Client: The target is a HIT domain-containing protein from the Microgenomates group.

Target sequence: MDDCVFCRVVKGEEKAEIIRKTENFIVFKDINPQAAIHFLIVPTSHIKDITEIKDELWKEIKDVSVLLAREKSLKGFKLIHNAGDAAAIPHMQVHFLGDVTPERAT

Starting minibinder sequence: MSREEVLEDFLRRNPGLSSNVQQALYYLLYFVRQQRRELRERNRGASEEEKRRNEEEYERRIERYIRRNASSEGVRRVFEELFEEFKRRQ

In silico complex, binder last:
């Protein structure tokens, strides 16, 4: 959608530091990181949150999260998804946080 | 003050906002910055009439974003407060 910042990142209309892009999702650096490594994993489709995601895409997001942790040699990481009234943006995102302390969450 | 400056000041004055509201505001600022860059590009070589129309569209895009991208009541309230600040600082 033209007025969704994540849709614009997907379309290349917003400048973002892209880590990985596939047909079904994009991974980019959060503009206000809360950890040494803070990526957003965002579906290319404008779906609001986990209540709308198809199983196939959810598995892809899990798989890329494990791959990212391995590529960065992380000993620990967090995946955080804020749905419904917890959400910041009405386009689904999964926060990937590397090199985190137990006290930090988004 | 520009929309960008008002929003930056708002964030500075409100450091205790919840994490989802903070993220919503940072991504609004990100959107506003991009819309301002696009406005400057569209206005290059534009007539005064074209610049006026482009400025009106820029303002409409920001308003539409604020209206359509409030994911929760908490985000909506802060977006409305920010929009009032935009009006005061014109």
């Amino acid at each position: 959608m033209d007025d969704c910042v994540f849709c614009r990142v997907v379309k290349g209309e917003e400048k973002a530091e892209i880590i990985r892009k596939t047909e079904n999702f994009i991974v980019f650096k959060d503009i206000n990181p809360q950890a040494a490594i803070h990526f957003l994993i965002v579906p290319t489709s404008h779906i609001k949150d986990i209540t709308e995601i198809k199983d196939e895409l959810w598995k892809e997001i899990k798989d890329v999260s494990v791959l990212l942790a391995r590529e960065k040699s992380l000993k620990g990481f967090k995946l955080i998804h804020n749905a419904g009234d917890a959400a910041a943006i009405p386009h689904m995102q999964v926060h990937f946080l590397g090199d985190v302390t137990p006290e930090r969450a988004t | 003050m520009s929309r960008e400056e008002v929003l930056e000041d708002f964030l500075r004055r409100n450091p205790g906002l919840s994490s989802n509201v903070q993220q919503a505001l940072y991504y609004l600022l990100y959107f506003v910055r991009q819309q301002r860059r696009e406005l400057r590009e569209r206005n290059r070589g534009a007539s005064e009439e074209e610049k006026r129309r482009n400025e009106e569209e820029y303002e409409r895009r920001i308003e539409r974003y604020i209206r359509r991208n409030a994911s929760s009541e908490g985000v909506r309230r802060v977006f409305e407060e920010l929009f009032e600040e935009f009006k005061r600082r014109q």

Consultant: All the structures and outcomes we discuss are computed predictions, not experimental measurements.

Client: If we swap in Tyr27→Val, does the binder hold onto the target any differently?

Consultant: Yes, it is predicted to lose hold. Tyr27, on the binder's second helix, rests against the target's Val5, Phe6, Ile31, Leu40 and Ile89, and hydrogen-bonds to its Asp30 and Ile31 backbone. With valine, no reliable binding arrangement emerges, probably because so short a side chain cannot fill that hydrophobic patch. We keep the starting design.

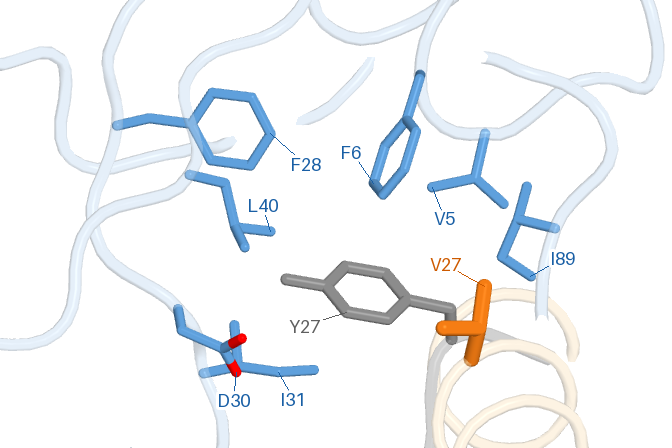
Binder change Tyr27→Val, with the old side chain gray, the new one orange, and target residues including Val5, Phe6 and Ile31 blue. These views use one predicted model apiece and draw its polar contacts as dashes; a bond that most other predictions lack is treated as absent in the text.

Client: True or false: Gln34→His would cost the binder some of its binding.

Consultant: True, predicted binding drops, so glutamine stays. On the second helix, Gln34 leans on target Glu14. Histidine keeps that contact and adds hydrogen bonds to target Arg8 and Glu14, but binder Tyr27 loses its backbone hydrogen bond, and binder Phe31 and Tyr65 lose their packing. Those losses may outweigh the local gain.

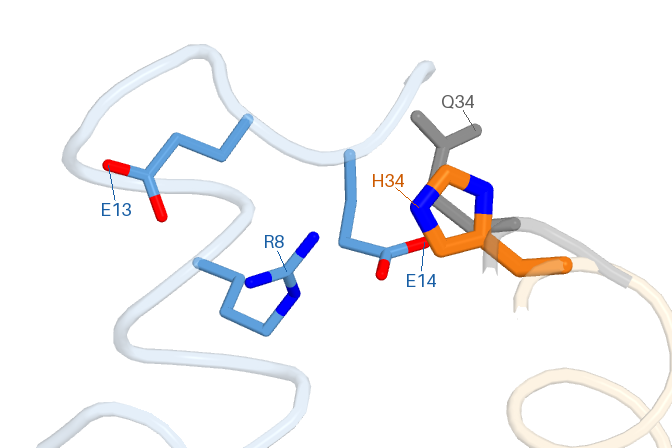
Binder change Gln34→His with target Arg8, Glu13 and Glu14.

Client: Does Glu38→Arg/Tyr65→Ser weaken or strengthen the binder's grip?

Consultant: It weakens the modelled grip, and neither change is kept. On the second helix, Arg38 gives up glutamate's salt bridge with target Arg8. On the third, Ser65 only grazes target Asp3, where tyrosine lies against target Val5. Either the charge reversal or the lost packing could be responsible.

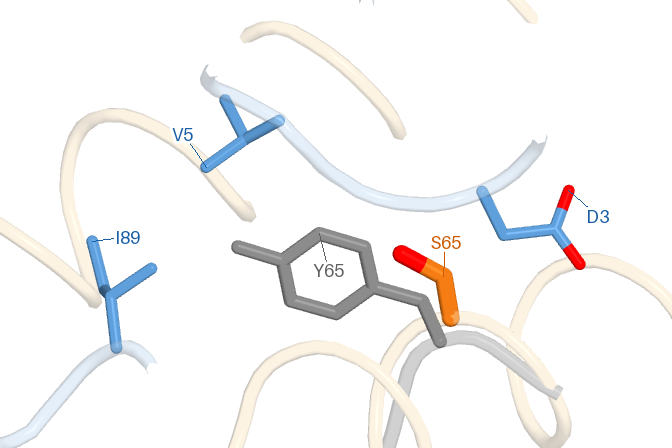
Binder change Tyr65→Ser with target Asp3, Val5 and Ile89.

Client: Does Phe31→Leu/Ser71→Ala weaken binding?

Consultant: No, it strengthens predicted binding, making this the best design so far. Leu31, on the binder's second helix, hardly reaches target Arg8, which phenylalanine rests against. In a binder loop, Ala71 gives up serine's hydrogen bonds to the target backbone but nestles against the target's Ala87, Ala88, Ile89 and Pro90. A methyl group plausibly suits that nonpolar loop, though this round alone cannot separate the changes.

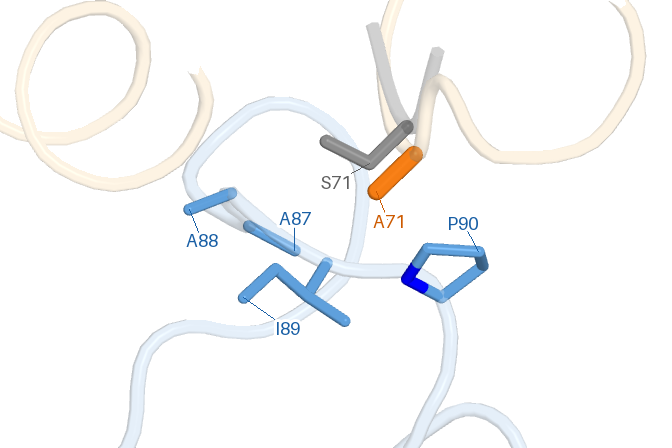
Binder change Ser71→Ala with target Ala87, Ala88, Ile89 and Pro90.

Client: Would Gln35→Gly/Arg64→Pro hurt how this binder sticks?

Consultant: Yes, it's predicted to hurt badly, so both are dropped. Binder Gln35 has only glancing contacts to lose, while Pro64 gives up most of arginine's contact with target Asp3. Glycine and proline both tend to destabilize helices, so the damage may come partly from unsettling the binder's second and third helices.

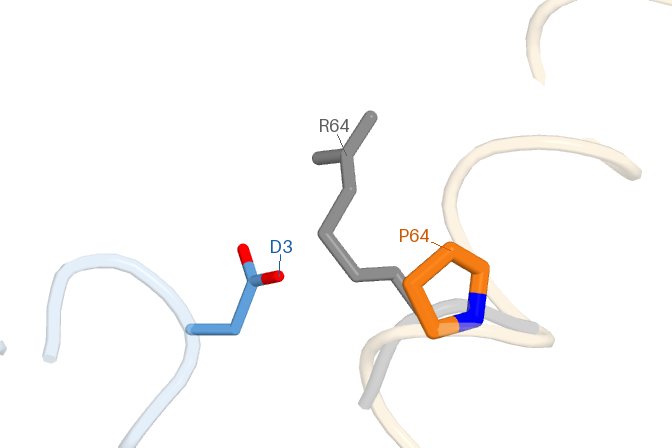
Binder change Arg64→Pro with target Asp3.

Client: We are deciding which designs to keep, so should the Gln34→Tyr variant bind worse than the best design so far?

Consultant: Yes, it is expected to bind far worse, so set it aside. The tyrosine lies against target Lys15 instead of Glu14. Binder Tyr27 loses its hydrogen bond to the target's Ile31 backbone, and binder Tyr30 leaves target Val5. As with histidine, a ring here seems to disturb neighboring contacts.

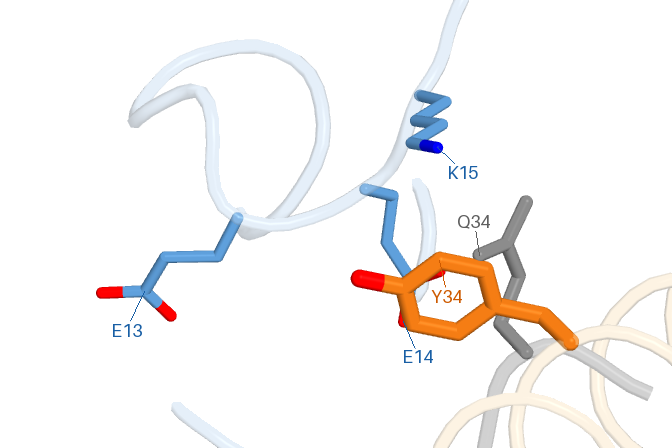
Binder change Gln34→Tyr with target Glu13, Glu14 and Lys15.

Client: If we swap in Leu31→Phe, does the binder hold on any differently?

Consultant: Not really; the prediction is about the same, and Leu31 stays in place. Phenylalanine regains its contact with target Arg8 to no evident benefit. Since this variant differs from the start only by Ser71→Ala, the alanine appears to explain the fourth round's gain.

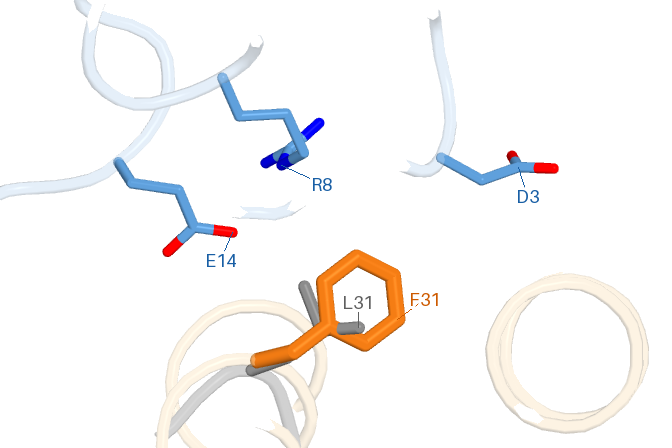
Binder change Leu31→Phe with target Asp3, Arg8 and Glu14.

Client: True or false: Leu31→Phe/Arg68→Lys would cost the binder some binding.

Consultant: False; predicted binding is retained, and the best design so far is unchanged. Binder Phe31 again meets target Arg8. On the third helix, Lys68 loses arginine's salt bridge and merely brushes target Asp3 and Pro90, which suggests that this bridge is dispensable here.

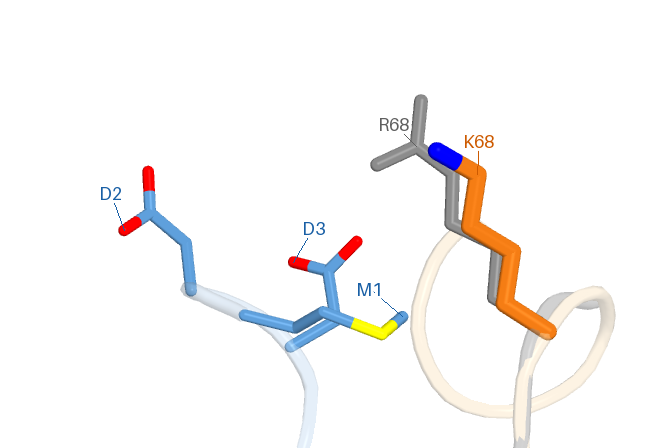
Binder change Arg68→Lys with target Met1, Asp2 and Asp3.

Client: Does Asn20→Gly/Val75→Met weaken or strengthen the binder's grip?

Consultant: It greatly weakens the predicted grip, so neither is carried forward. Asn20, early in the binder's second helix, hydrogen-bonds to the target backbone at Asp85 and Ala87, while Val75, on its fourth helix, skims the same loop. The variant cannot be placed on the target with confidence. Glycine may remove an anchor, or methionine may crowd the loop.

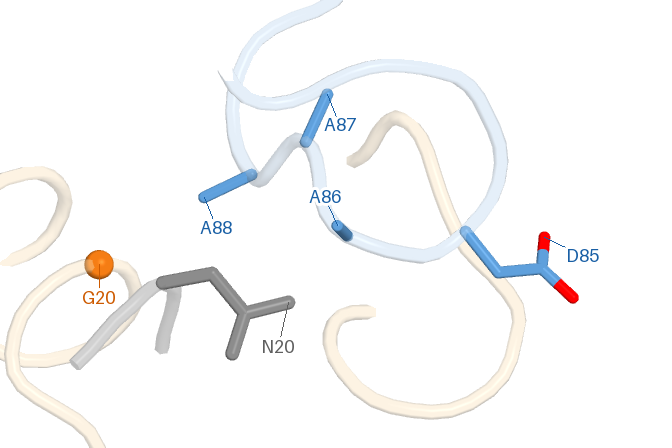
Binder change Asn20→Gly with target Asp85, Ala86, Ala87 and Ala88.

Client: Does Leu31→Phe/Tyr65→Val weaken binding?

Consultant: No, it strengthens computed binding, and this becomes the best design so far. Binder Val65 keeps tyrosine's contact with target Asp3 but leaves Val5, and binder Phe31 rejoins target Arg8. Elsewhere, binder Gln23 gains a hydrogen bond to target Asp30 and binder Ser19 meets the target's Gln34, while some contacts with the target's alanine-rich loop go. Since Leu31→Phe alone is neutral, valine is the likely cause, perhaps by letting the binder settle differently.

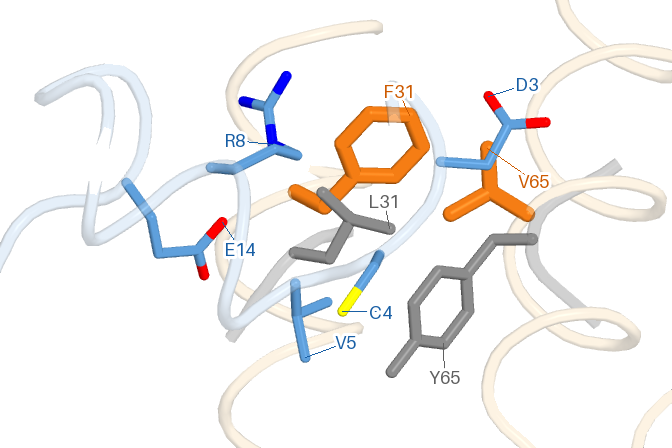
Binder changes Leu31→Phe/Tyr65→Val with target Asp3, Cys4, Val5, Arg8 and Glu14.

Client: Would Gln34→Leu/Ala71→Ser hurt how the binder sticks?

Consultant: Yes, it's predicted to hurt a great deal, and we keep neither. Binder Gln34 now hydrogen-bonds to target Arg8, which leucine's side chain cannot do. Binder Ser71 recovers its hydrogen bonds to the target's Ala87 and Ala88 backbone, yet reverses an apparently helpful change. Both changes may contribute.

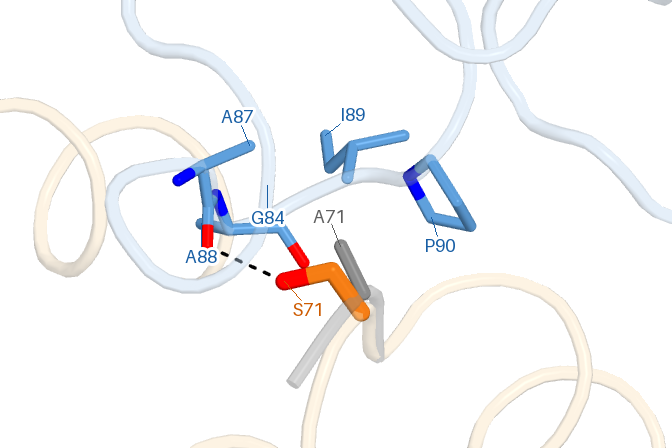
Binder change Ala71→Ser with target Ala87, Ala88, Ile89 and Pro90.

Client: Should the Arg64→Asn variant bind worse than the best design so far?

Consultant: Yes, it is predicted to bind worse, so arginine stays. Binder Arg64 forms a salt bridge with target Asp3, whereas the shorter, neutral asparagine makes no lasting contact. Reach and positive charge both seem useful here, which also fits the proline result.

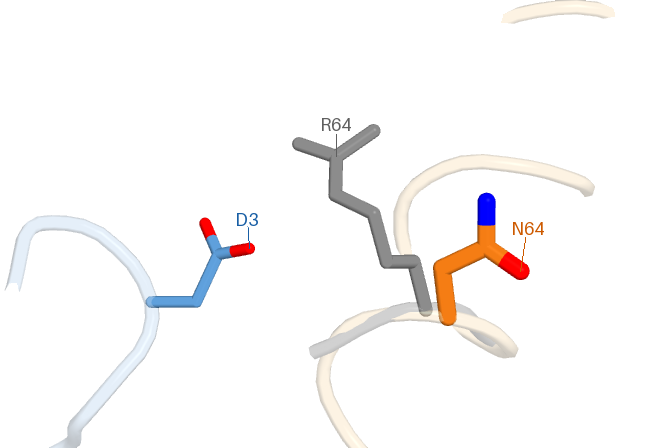
Binder change Arg64→Asn with target Asp3.

Client: If we swap in Gln23→Ile/Arg68→Lys, does the binder hold on any differently?

Consultant: Yes, its modelled hold is far weaker, and the pair is dropped. On the second helix, Ile23 still touches target Asp30 but cannot make glutamine's hydrogen bonds to target Asp30 and Gln93. Binder Lys68 touches target Met1 and Asp3 without a salt bridge. Lysine is tolerated in the eighth round, so isoleucine is the likelier cause, although the surrounding design differs.

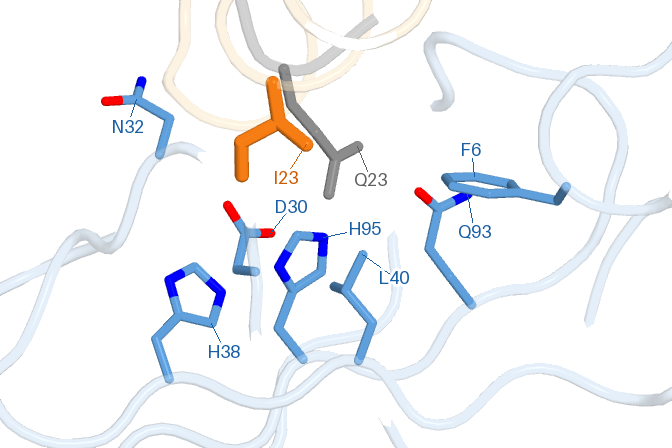
Binder change Gln23→Ile with target residues including Asp30, Asn32 and Gln93.

Client: True or false: Gln23→Phe would cost the binder some binding.

Consultant: True, and the predicted loss is large, so Gln23 remains. The ring contacts the target's Phe6, Leu40, Ile89, Gln93 and His95, but glutamine's hydrogen bonds vanish, and binder Tyr27 and Leu28 come away from target Val5. Together with isoleucine, this suggests that nonpolar bulk cannot replace a polar partner for target Asp30 and Gln93.

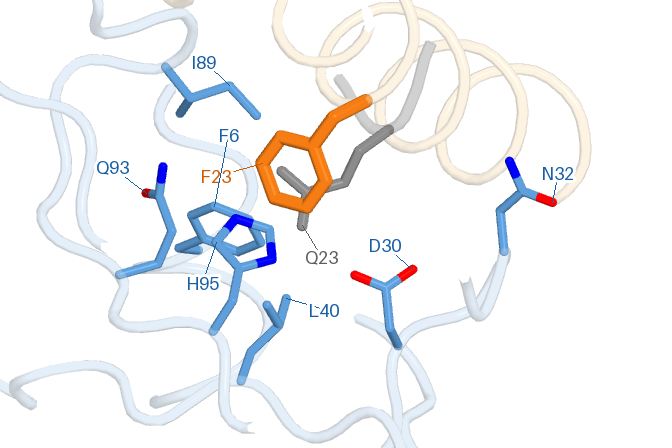
Binder change Gln23→Phe with target residues including Phe6, Asp30, Gln93 and His95.

Client: Does Tyr27→Lys/Val75→Tyr weaken or strengthen the binder's grip?

Consultant: It sharply weakens the expected grip, so both are discarded. Binder Tyr27 covers the hydrophobic patch around target Phe6, and binder Val75 sits against target Ala88. The variant has no trustworthy bound structure to inspect. A charge probably suits that patch poorly, and valine's earlier result also argues for a ring at binder position 27, but crowding by Tyr75 may contribute.

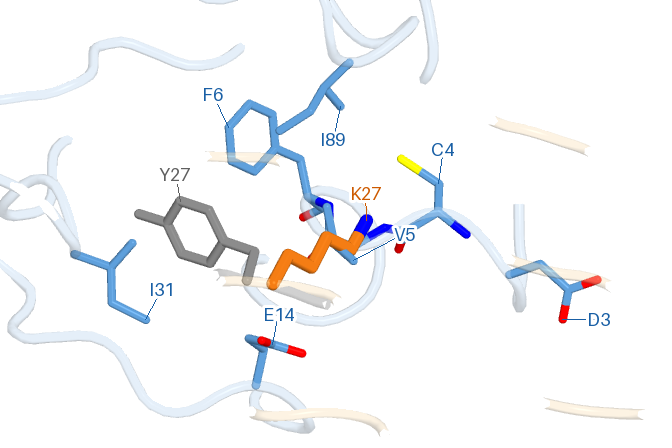
Binder change Tyr27→Lys, laid onto the earlier design's pose, with target residues including Val5, Phe6 and Ile31.

Client: Does Tyr30→Arg weaken binding?

Consultant: No, it strengthens predicted binding, and we carry it forward. Tyr30, on the binder's second helix, rests against target Glu14 and Lys15. Arginine forms a salt bridge with that glutamate, hydrogen-bonds to the lysine's backbone and lies along target Ile31. Binder Tyr27 gives up some packing and its backbone hydrogen bond, but the new charge pairing appears to more than compensate.

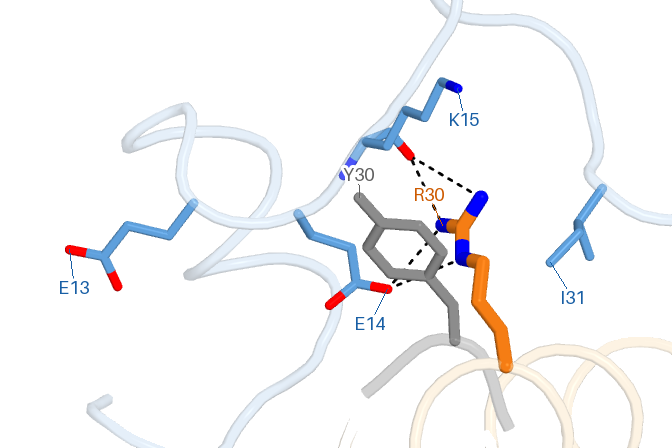
Binder change Tyr30→Arg with target Glu13, Glu14, Lys15 and Ile31.

Client: Which design comes out best overall?

Consultant: The one carrying Tyr30→Arg/Tyr65→Val/Ser71→Ala, with binder position 31 back at its original phenylalanine. It is predicted to bind far better than the start, with a confidently modelled interface.

Its sequence: MSREEVLEDFLRRNPGLSSNVQQALYYLLRFVRQQRRELRERNRGASEEEKRRNEEEYERRIERVIRRNAASEGVRRVFEELFEEFKRRQ

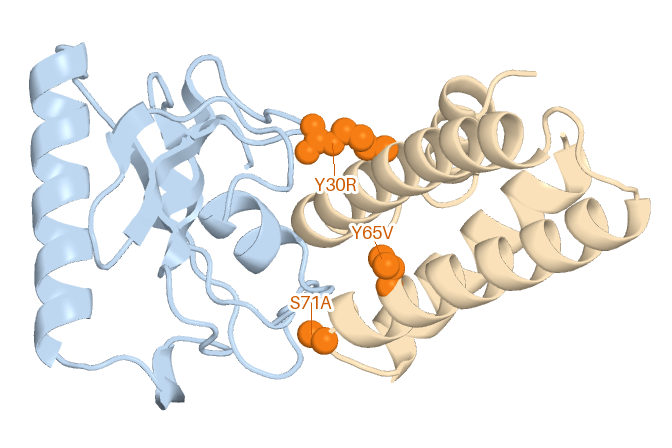
The whole final complex, with the target pale blue, the binder pale orange, and the side chains that differ from the start as orange spheres.

Client: What does this target want from a binder?

Consultant: The predictions favor an interface built on the binder's second helix: an aromatic Tyr27 against target Val5, Phe6 and Ile31, a polar Gln23 bonding to target Asp30 and Gln93, and a long, positive Arg30 paired with target Glu14. On the third helix, they favor a positive Arg64 and a compact Val65 beside target Asp3. The target loop from Ala86 to Pro90 seems best met by the binder's small, nonpolar Ala71, with Asn20 and Val75 retained, though neither of those is varied alone.

Binder positions 31 and 68 appear to tolerate conservative swaps. The predictions disfavor a small or charged residue at binder position 27, nonpolar replacements at 23, rings in place of glutamine at 34 and, less certainly, glycine or proline within the helices. Extra contacts at one position are not enough, so judge each change by what the rest of the interface keeps.